Designing an antibody Fv against a cupin domain protein

A phenylalanine on a loop stands out among the many charged side chains at this site on a cupin domain protein from Pseudomonadota. All the structures and binding effects described here are computed, not measured.

Target sequence: MPFIDLDEVCEEFVTPKHSTAFGRLVTGEQVELGVLRYKKGEGAEPHQHPHEQIFLVLSGVVRATLGGEVRDLHKGQVMHVPPNLLHGIRILEDAEVISAKGIVDGVGHRI

Starting Fv: VH: EVQLVQSGAEVKKPGASVKVSCKASGYIFLLYATYWVRQAPGQGLEWIGEIDPSDGETNFNEKFKSRATLTVDTSTSTAYLELSSLRSEDTAVYYCARDIYLEYWGQGTLVTVSS VL: DIQMTQSPSSLSASVGDRVTITCKASQNIEFYVAWFQQKPGKAPKGLIRSSIILLSGVPSRFSGSGSGTDFTLTISSLQPEDFATYYCQQPEDDPPTFGQGTKVEIK

Numbering runs sequentially along each chain, without an antibody scheme. Antibody residues are labelled heavy-chain or light-chain, and unlabelled ones belong to the target. Each round starts from the parent, the best design so far, and its mutations are dropped unless the variant takes over that role.

1. The light chain gets tyrosine in place of its Glu30, methionine in place of its Tyr32 and tyrosine in place of its Ile52. The originals respectively salt-bridge Arg37, lie against Lys39 and Glu42, and touch Phe13. Predicted binding is about the same, so the parent stays. In a shifted pose, the new tyrosines meet Lys39 and Thr20, while methionine only grazes Lys39 and Lys40. Gains such as a salt bridge from light-chain Arg49 to Glu42 may offset the losses.

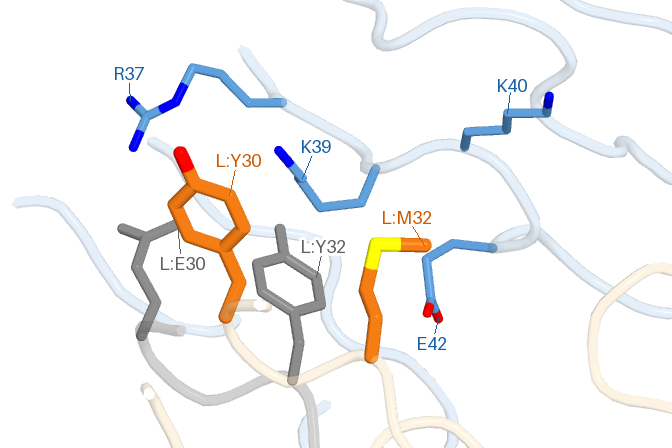
Methionine in place of light-chain Tyr32 and tyrosine in place of light-chain Glu30, with old side chains gray, new ones orange, and target Arg37, Lys39, Lys40 and Glu42 blue. The close-ups each come from a single predicted structure, whose polar contacts are dashed; the discussion ignores those that don't recur across predictions.

2. Arginine goes in place of heavy-chain Leu30, which brushes Arg63, and leucine in place of heavy-chain Glu50, which brushes Lys40. The variant is predicted to bind far more weakly. No reliable pose emerges, but adding positive charge and removing an acid plausibly suits these basic neighbours poorly.

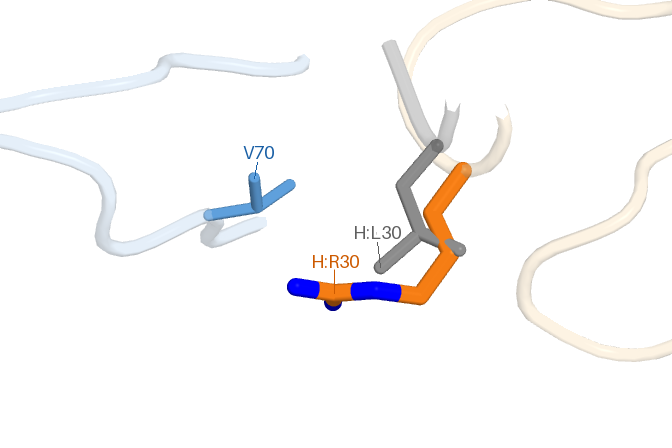
Arginine in place of heavy-chain Leu30, with Val70.

3. This round puts leucine in place of heavy-chain Ser54, a CDR-H2 hydrogen-bond partner of Arg63, and aspartate in place of light-chain Glu92, which salt-bridges Lys39 from CDR-L3. The design is predicted to bind more tightly and becomes the parent. Leucine rests against Arg63, while the shorter acid hardly reaches Lys39. Covering arginine's hydrocarbon stem may be worth more than an exposed hydrogen bond, though neither mutation is tested alone.

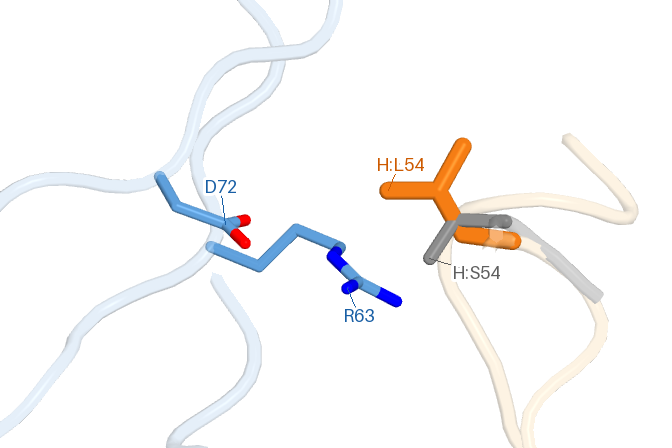
Leucine in place of heavy-chain Ser54, with Arg63 and Asp72.

4. Next come proline in place of heavy-chain Leu31, which contacts Pro46, Arg63 and Arg90, and tryptophan in place of heavy-chain Tyr101, which touches and hydrogen-bonds Glu42. Weaker binding is predicted. Proline meets Arg63 and Val70, tryptophan lies against Thr20 and Glu42 without the hydrogen bond, and heavy-chain Ile100 loses contact with Glu42. A constrained CDR-H1 backbone or extra bulk in CDR-H3 could be responsible.

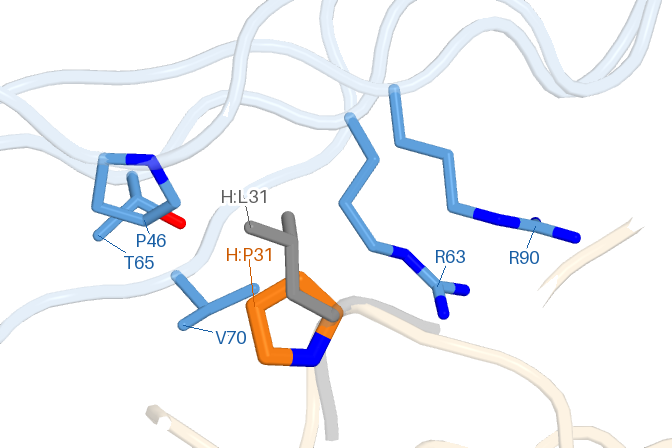
Proline in place of heavy-chain Leu31, with Pro46, Arg63, Val70 and Arg90.

5. The mutations are aspartate in place of heavy-chain Ala33 and glutamine in place of light-chain Asp92, residues that only skim Arg90 and Lys39 respectively. This pair is predicted to bind more weakly. Aspartate gains a salt bridge to Arg90 and glutamine leans on Lys39, so the contacts alone do not explain the decline.

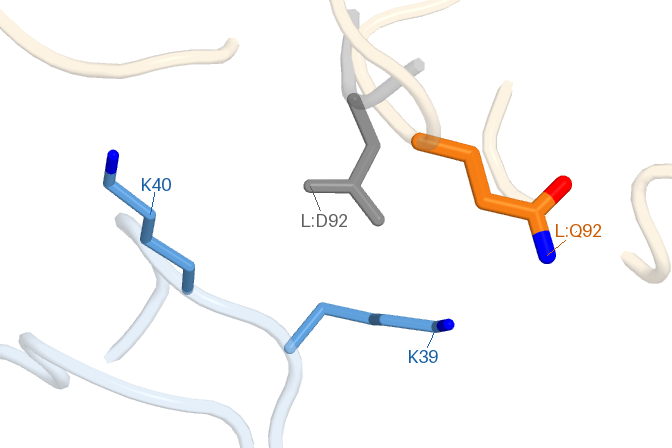
Glutamine in place of light-chain Asp92, with Lys39 and Lys40.

6. Phenylalanine in place of light-chain Arg49 accompanies glutamine in place of light-chain Asp92, at the edge of Lys39. The arginine, a framework residue, hydrogen-bonds the backbone of Pro16 and Ser19 and rests on Thr20. Predicted binding is much weaker, with no dependable pose. A phenyl ring cannot donate those hydrogen bonds, which probably matters, although glutamine may contribute.

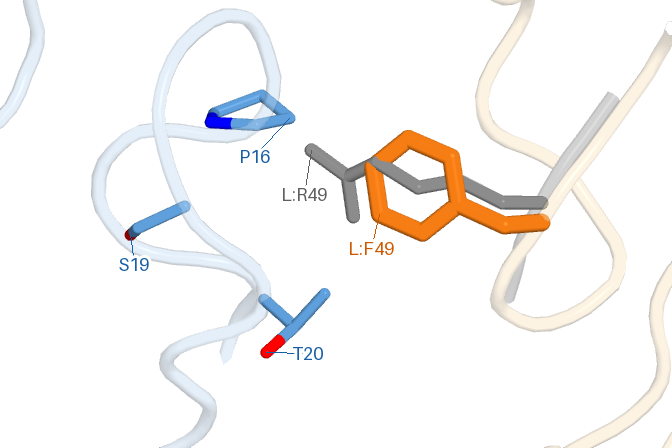
Phenylalanine in place of light-chain Arg49, with Pro16, Ser19 and Thr20.

7. Arginine goes in place of heavy-chain Tyr32, which hydrogen-bonds Glu45 and touches Arg90, and leucine in place of light-chain Arg49, the partner of Pro16, Ser19 and Thr20. The Fv is predicted to bind far more weakly. Its pose is uncertain, but both nonpolar replacements of light-chain Arg49 fit a need for its backbone hydrogen bonds. The new arginine might also repel Arg90.

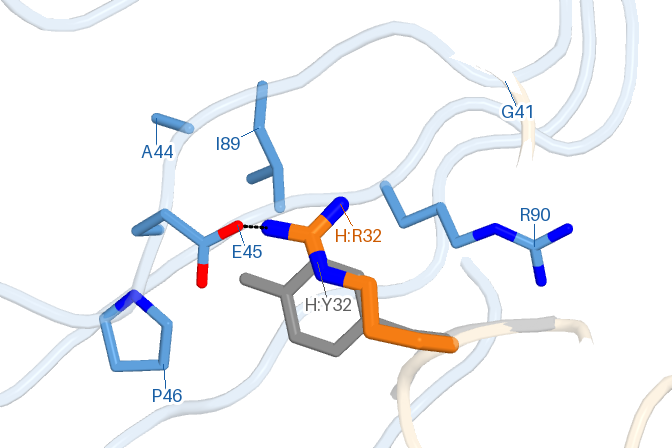
Arginine in place of heavy-chain Tyr32, with Glu45, Pro46 and Arg90.

8. Here glycine goes in place of heavy-chain Pro53, which has no lasting target contact, and serine in place of light-chain Ile52, which sits against Phe13. Tighter binding is predicted, and both mutations carry forward. Glycine makes no steady contact either, and serine scarcely meets Phe13. However, heavy-chain Asp52 gains a salt bridge to Arg90, and heavy-chain Asp55 gains one to Arg63. A freer CDR-H2 may let these acids reach, though serine's share is unresolved.

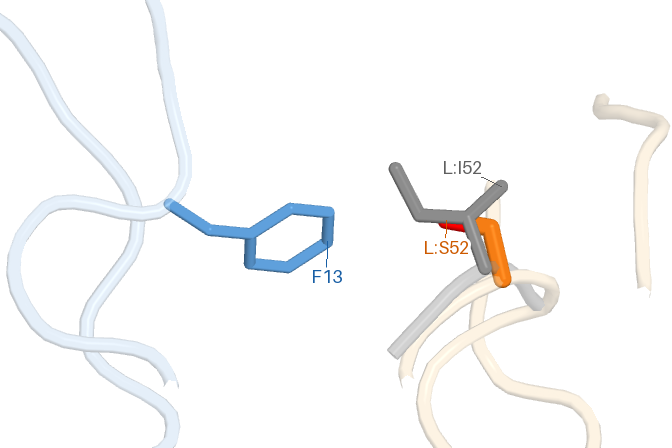
Serine in place of light-chain Ile52, with Phe13.

9. This variant has arginine in place of heavy-chain Asp99, tryptophan in place of light-chain Tyr32 and tyrosine in place of light-chain Pro91. The aspartate sits near the similarly charged Glu45, the old tyrosine touches Lys39, and proline has no regular partner. It is predicted to bind much more weakly. Arginine hydrogen-bonds the Gly41 backbone, tryptophan covers Lys39 and the new tyrosine meets Glu42. Meanwhile heavy-chain Tyr32 and Tyr101 lose their hydrogen bonds to Glu45 and Glu42, and heavy-chain Ile100 leaves Gly41. The long arginine may be displacing its neighbours.

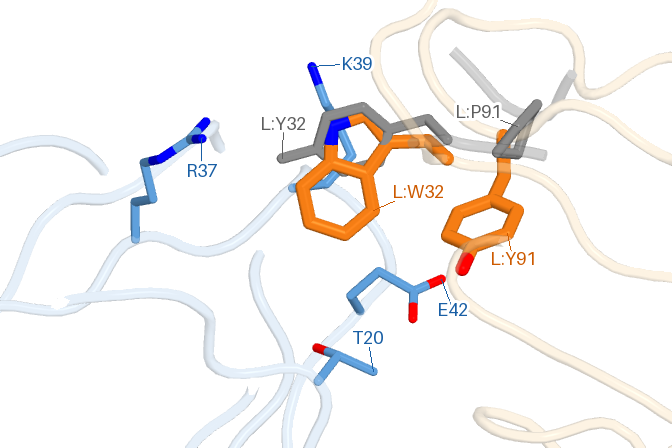
Tryptophan in place of light-chain Tyr32 and tyrosine in place of light-chain Pro91, with Lys39 and Glu42.

10. Arginine in place of heavy-chain Asp99, near Glu45, is paired with aspartate in place of heavy-chain Ile100, which lies against Gly41 and Glu42. The prediction is far weaker binding, without a trustworthy pose. Besides any crowding from arginine, trading a nonpolar contact for an acid beside Glu42 is probably costly.

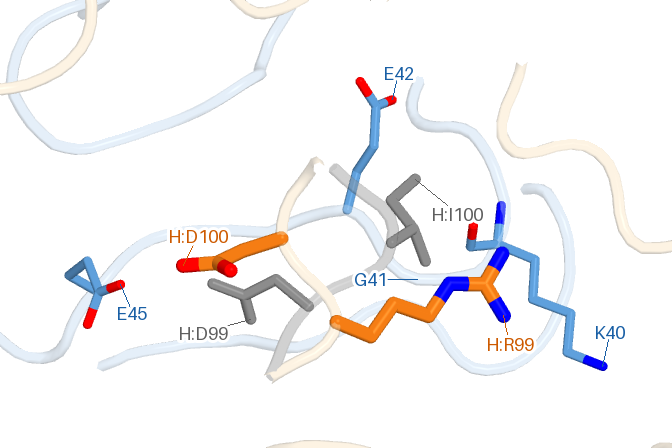
Aspartate in place of heavy-chain Ile100 and arginine in place of heavy-chain Asp99, overlaid on the parent's pose with Gly41, Glu42 and Glu45.

11. Aspartates go in place of heavy-chain Ile100, which contacts Gly41 and Glu42, and heavy-chain Tyr101, which hydrogen-bonds Glu42. This design is predicted to bind far more weakly. It cannot be placed with confidence, but lost packing and repulsion from Glu42 and Glu45 are likely causes.

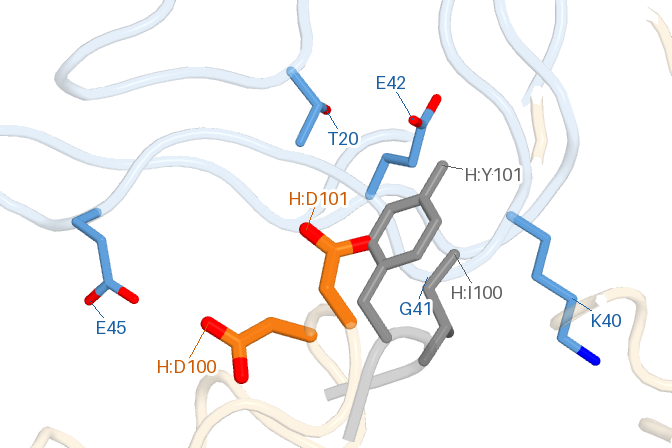
Aspartates in place of heavy-chain Ile100 and Tyr101, overlaid on the parent's pose with Gly41, Glu42 and Glu45.

12. The heavy chain takes aspartate in place of its Leu30, isoleucine in place of its Tyr32 and arginine in place of its Asp99. The leucine has no stable contact, the tyrosine hydrogen-bonds Glu45, and the old aspartate lies near Glu45. Predicted binding weakens sharply. The new aspartate finds no partner, isoleucine grazes Arg90, and arginine meets Gly41. Heavy-chain Ile100 again leaves Gly41, and heavy-chain Tyr101 moves from Glu42 to His18, Ser19 and Thr20, suggesting a disturbed CDR-H3.

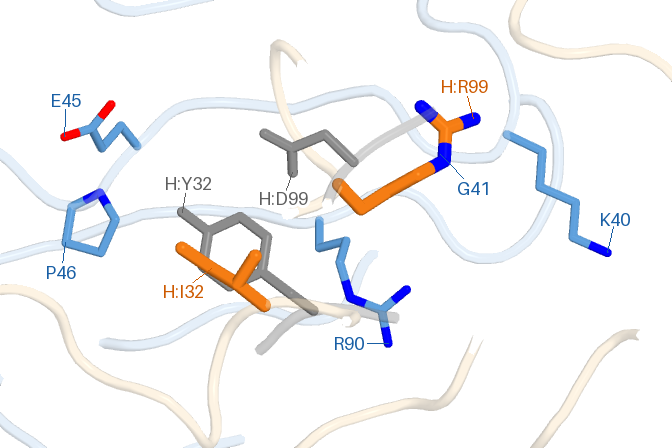
Isoleucine in place of heavy-chain Tyr32 and arginine in place of heavy-chain Asp99, with Gly41, Glu45 and Arg90.

13. The light chain takes histidine in place of its Phe31, tryptophan in place of its Tyr32 and tyrosine in place of its Pro91. The phenylalanine touches Phe13 and Phe22, the old tyrosine touches Lys39, and proline has no consistent contact. The variant is predicted to bind more tightly and becomes the parent. Histidine keeps both aromatic partners, tryptophan covers Lys39 and hydrogen-bonds Glu42, and the new tyrosine rests on Glu42, which heavy-chain Tyr101 releases. Light-chain Asp92 adds a backbone hydrogen bond with Lys39, and light-chain Asp94 salt-bridges Lys40. Round 9 shares two of these mutations, so its arginine looks like the liability there, although histidine could also make the difference.

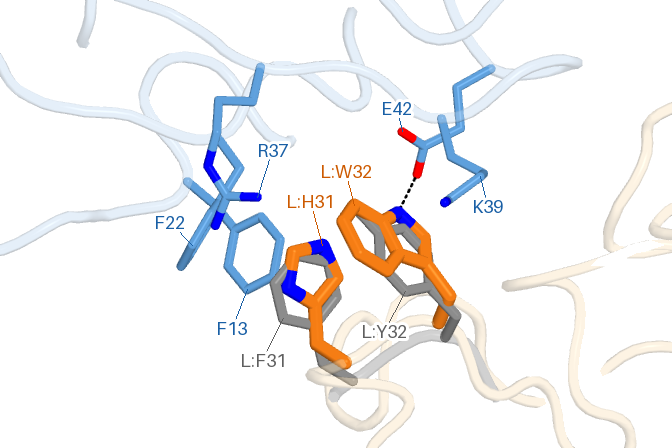
Tryptophan in place of light-chain Tyr32 and histidine in place of light-chain Phe31, with Phe13, Phe22, Lys39 and Glu42.

14. Tyrosines go in place of heavy-chain Leu31, which touches Thr65 and hydrogen-bonds Arg90 through its own backbone, and heavy-chain Asp55, which salt-bridges Arg63. Much weaker binding is predicted. The first tyrosine packs extensively and hydrogen-bonds the backbone of Ala44, Gly88, Ile89 and Arg90, while the second merely brushes Arg63 and Asp72. The salt bridge is gone, as are the hydrogen bonds from light-chain Trp32 and Arg49. Fitting a large ring on one side may pull the other side out of register.

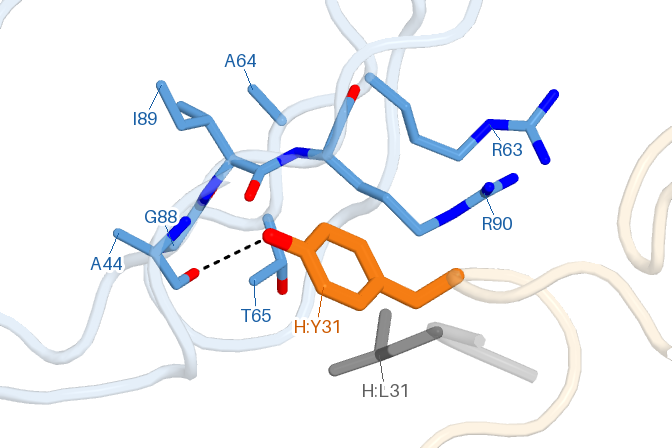
Tyrosine in place of heavy-chain Leu31, with Ala44, Thr65, Gly88, Ile89 and Arg90.

15. Aspartates in place of heavy-chain Leu30 and Ile100 join arginine in place of heavy-chain Asp99. The originals respectively skim Val70, rest on Gly41 and sit near Glu45. This combination is predicted to bind far more weakly. All three new side chains make only glancing contacts, light-chain Trp32 loses its hydrogen bond to Glu42, and light-chain Glu30 ends up near the acidic Glu11. Poorer CDR-H3 packing at Gly41 is again a plausible cause.

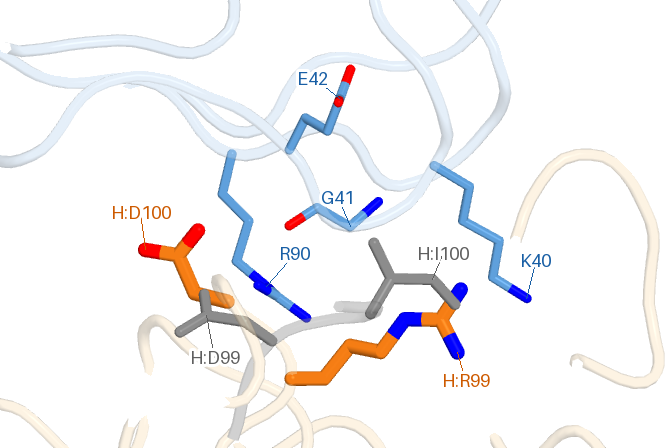
Aspartate in place of heavy-chain Ile100 and arginine in place of heavy-chain Asp99, with the parent overlaid on the new pose beside Lys40, Gly41 and Arg90.

The best design comes from round 13 and also carries the mutations of rounds 3 and 8. It is predicted to bind far more tightly than the starting Fv, with a confidently modelled interface.

Final Fv: VH: EVQLVQSGAEVKKPGASVKVSCKASGYIFLLYATYWVRQAPGQGLEWIGEIDGLDGETNFNEKFKSRATLTVDTSTSTAYLELSSLRSEDTAVYYCARDIYLEYWGQGTLVTVSS VL: DIQMTQSPSSLSASVGDRVTITCKASQNIEHWVAWFQQKPGKAPKGLIRSSSILLSGVPSRFSGSGSGTDFTLTISSLQPEDFATYYCQQYDDDPPTFGQGTKVEIK

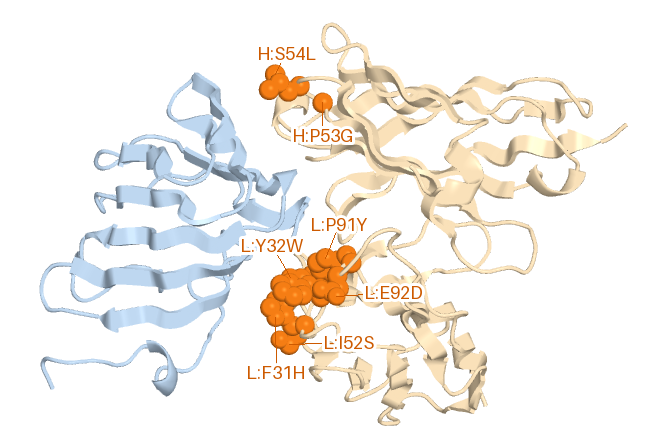
The final complex, with the target pale blue, the Fv pale orange and side chains that differ from the start as orange spheres.

Against this target, the predictions favor well-placed acids facing the basic residues: heavy-chain Asp52 and Asp55 at the Arg63 and Arg90 patch, heavy-chain Glu50 and light-chain Asp94 at Lys40, light-chain Asp92 at Lys39, and light-chain Glu30 at Arg37. The favored CDR-H2 also has a flexible glycine and a leucine lying on Arg63. Heavy-chain Arg98 pairs with Glu45, and light-chain Arg49 donates hydrogen bonds to the Pro16 and Ser19 backbone. Rings suit light-chain position 31, against Phe13 and Phe22, and light-chain positions 32 and 91, around Lys39 and Glu42. Medium-sized nonpolar side chains suit heavy-chain positions 31 and 100.

The predictions disfavor nonpolar replacements for light-chain Arg49, an acid at heavy-chain position 100, and arginine at heavy-chain position 99, however inviting nearby Glu45 makes it look. Because every mutation arrives with others, these preferences remain inferences. New local contacts also deserve caution when they cost hydrogen bonds elsewhere in the interface.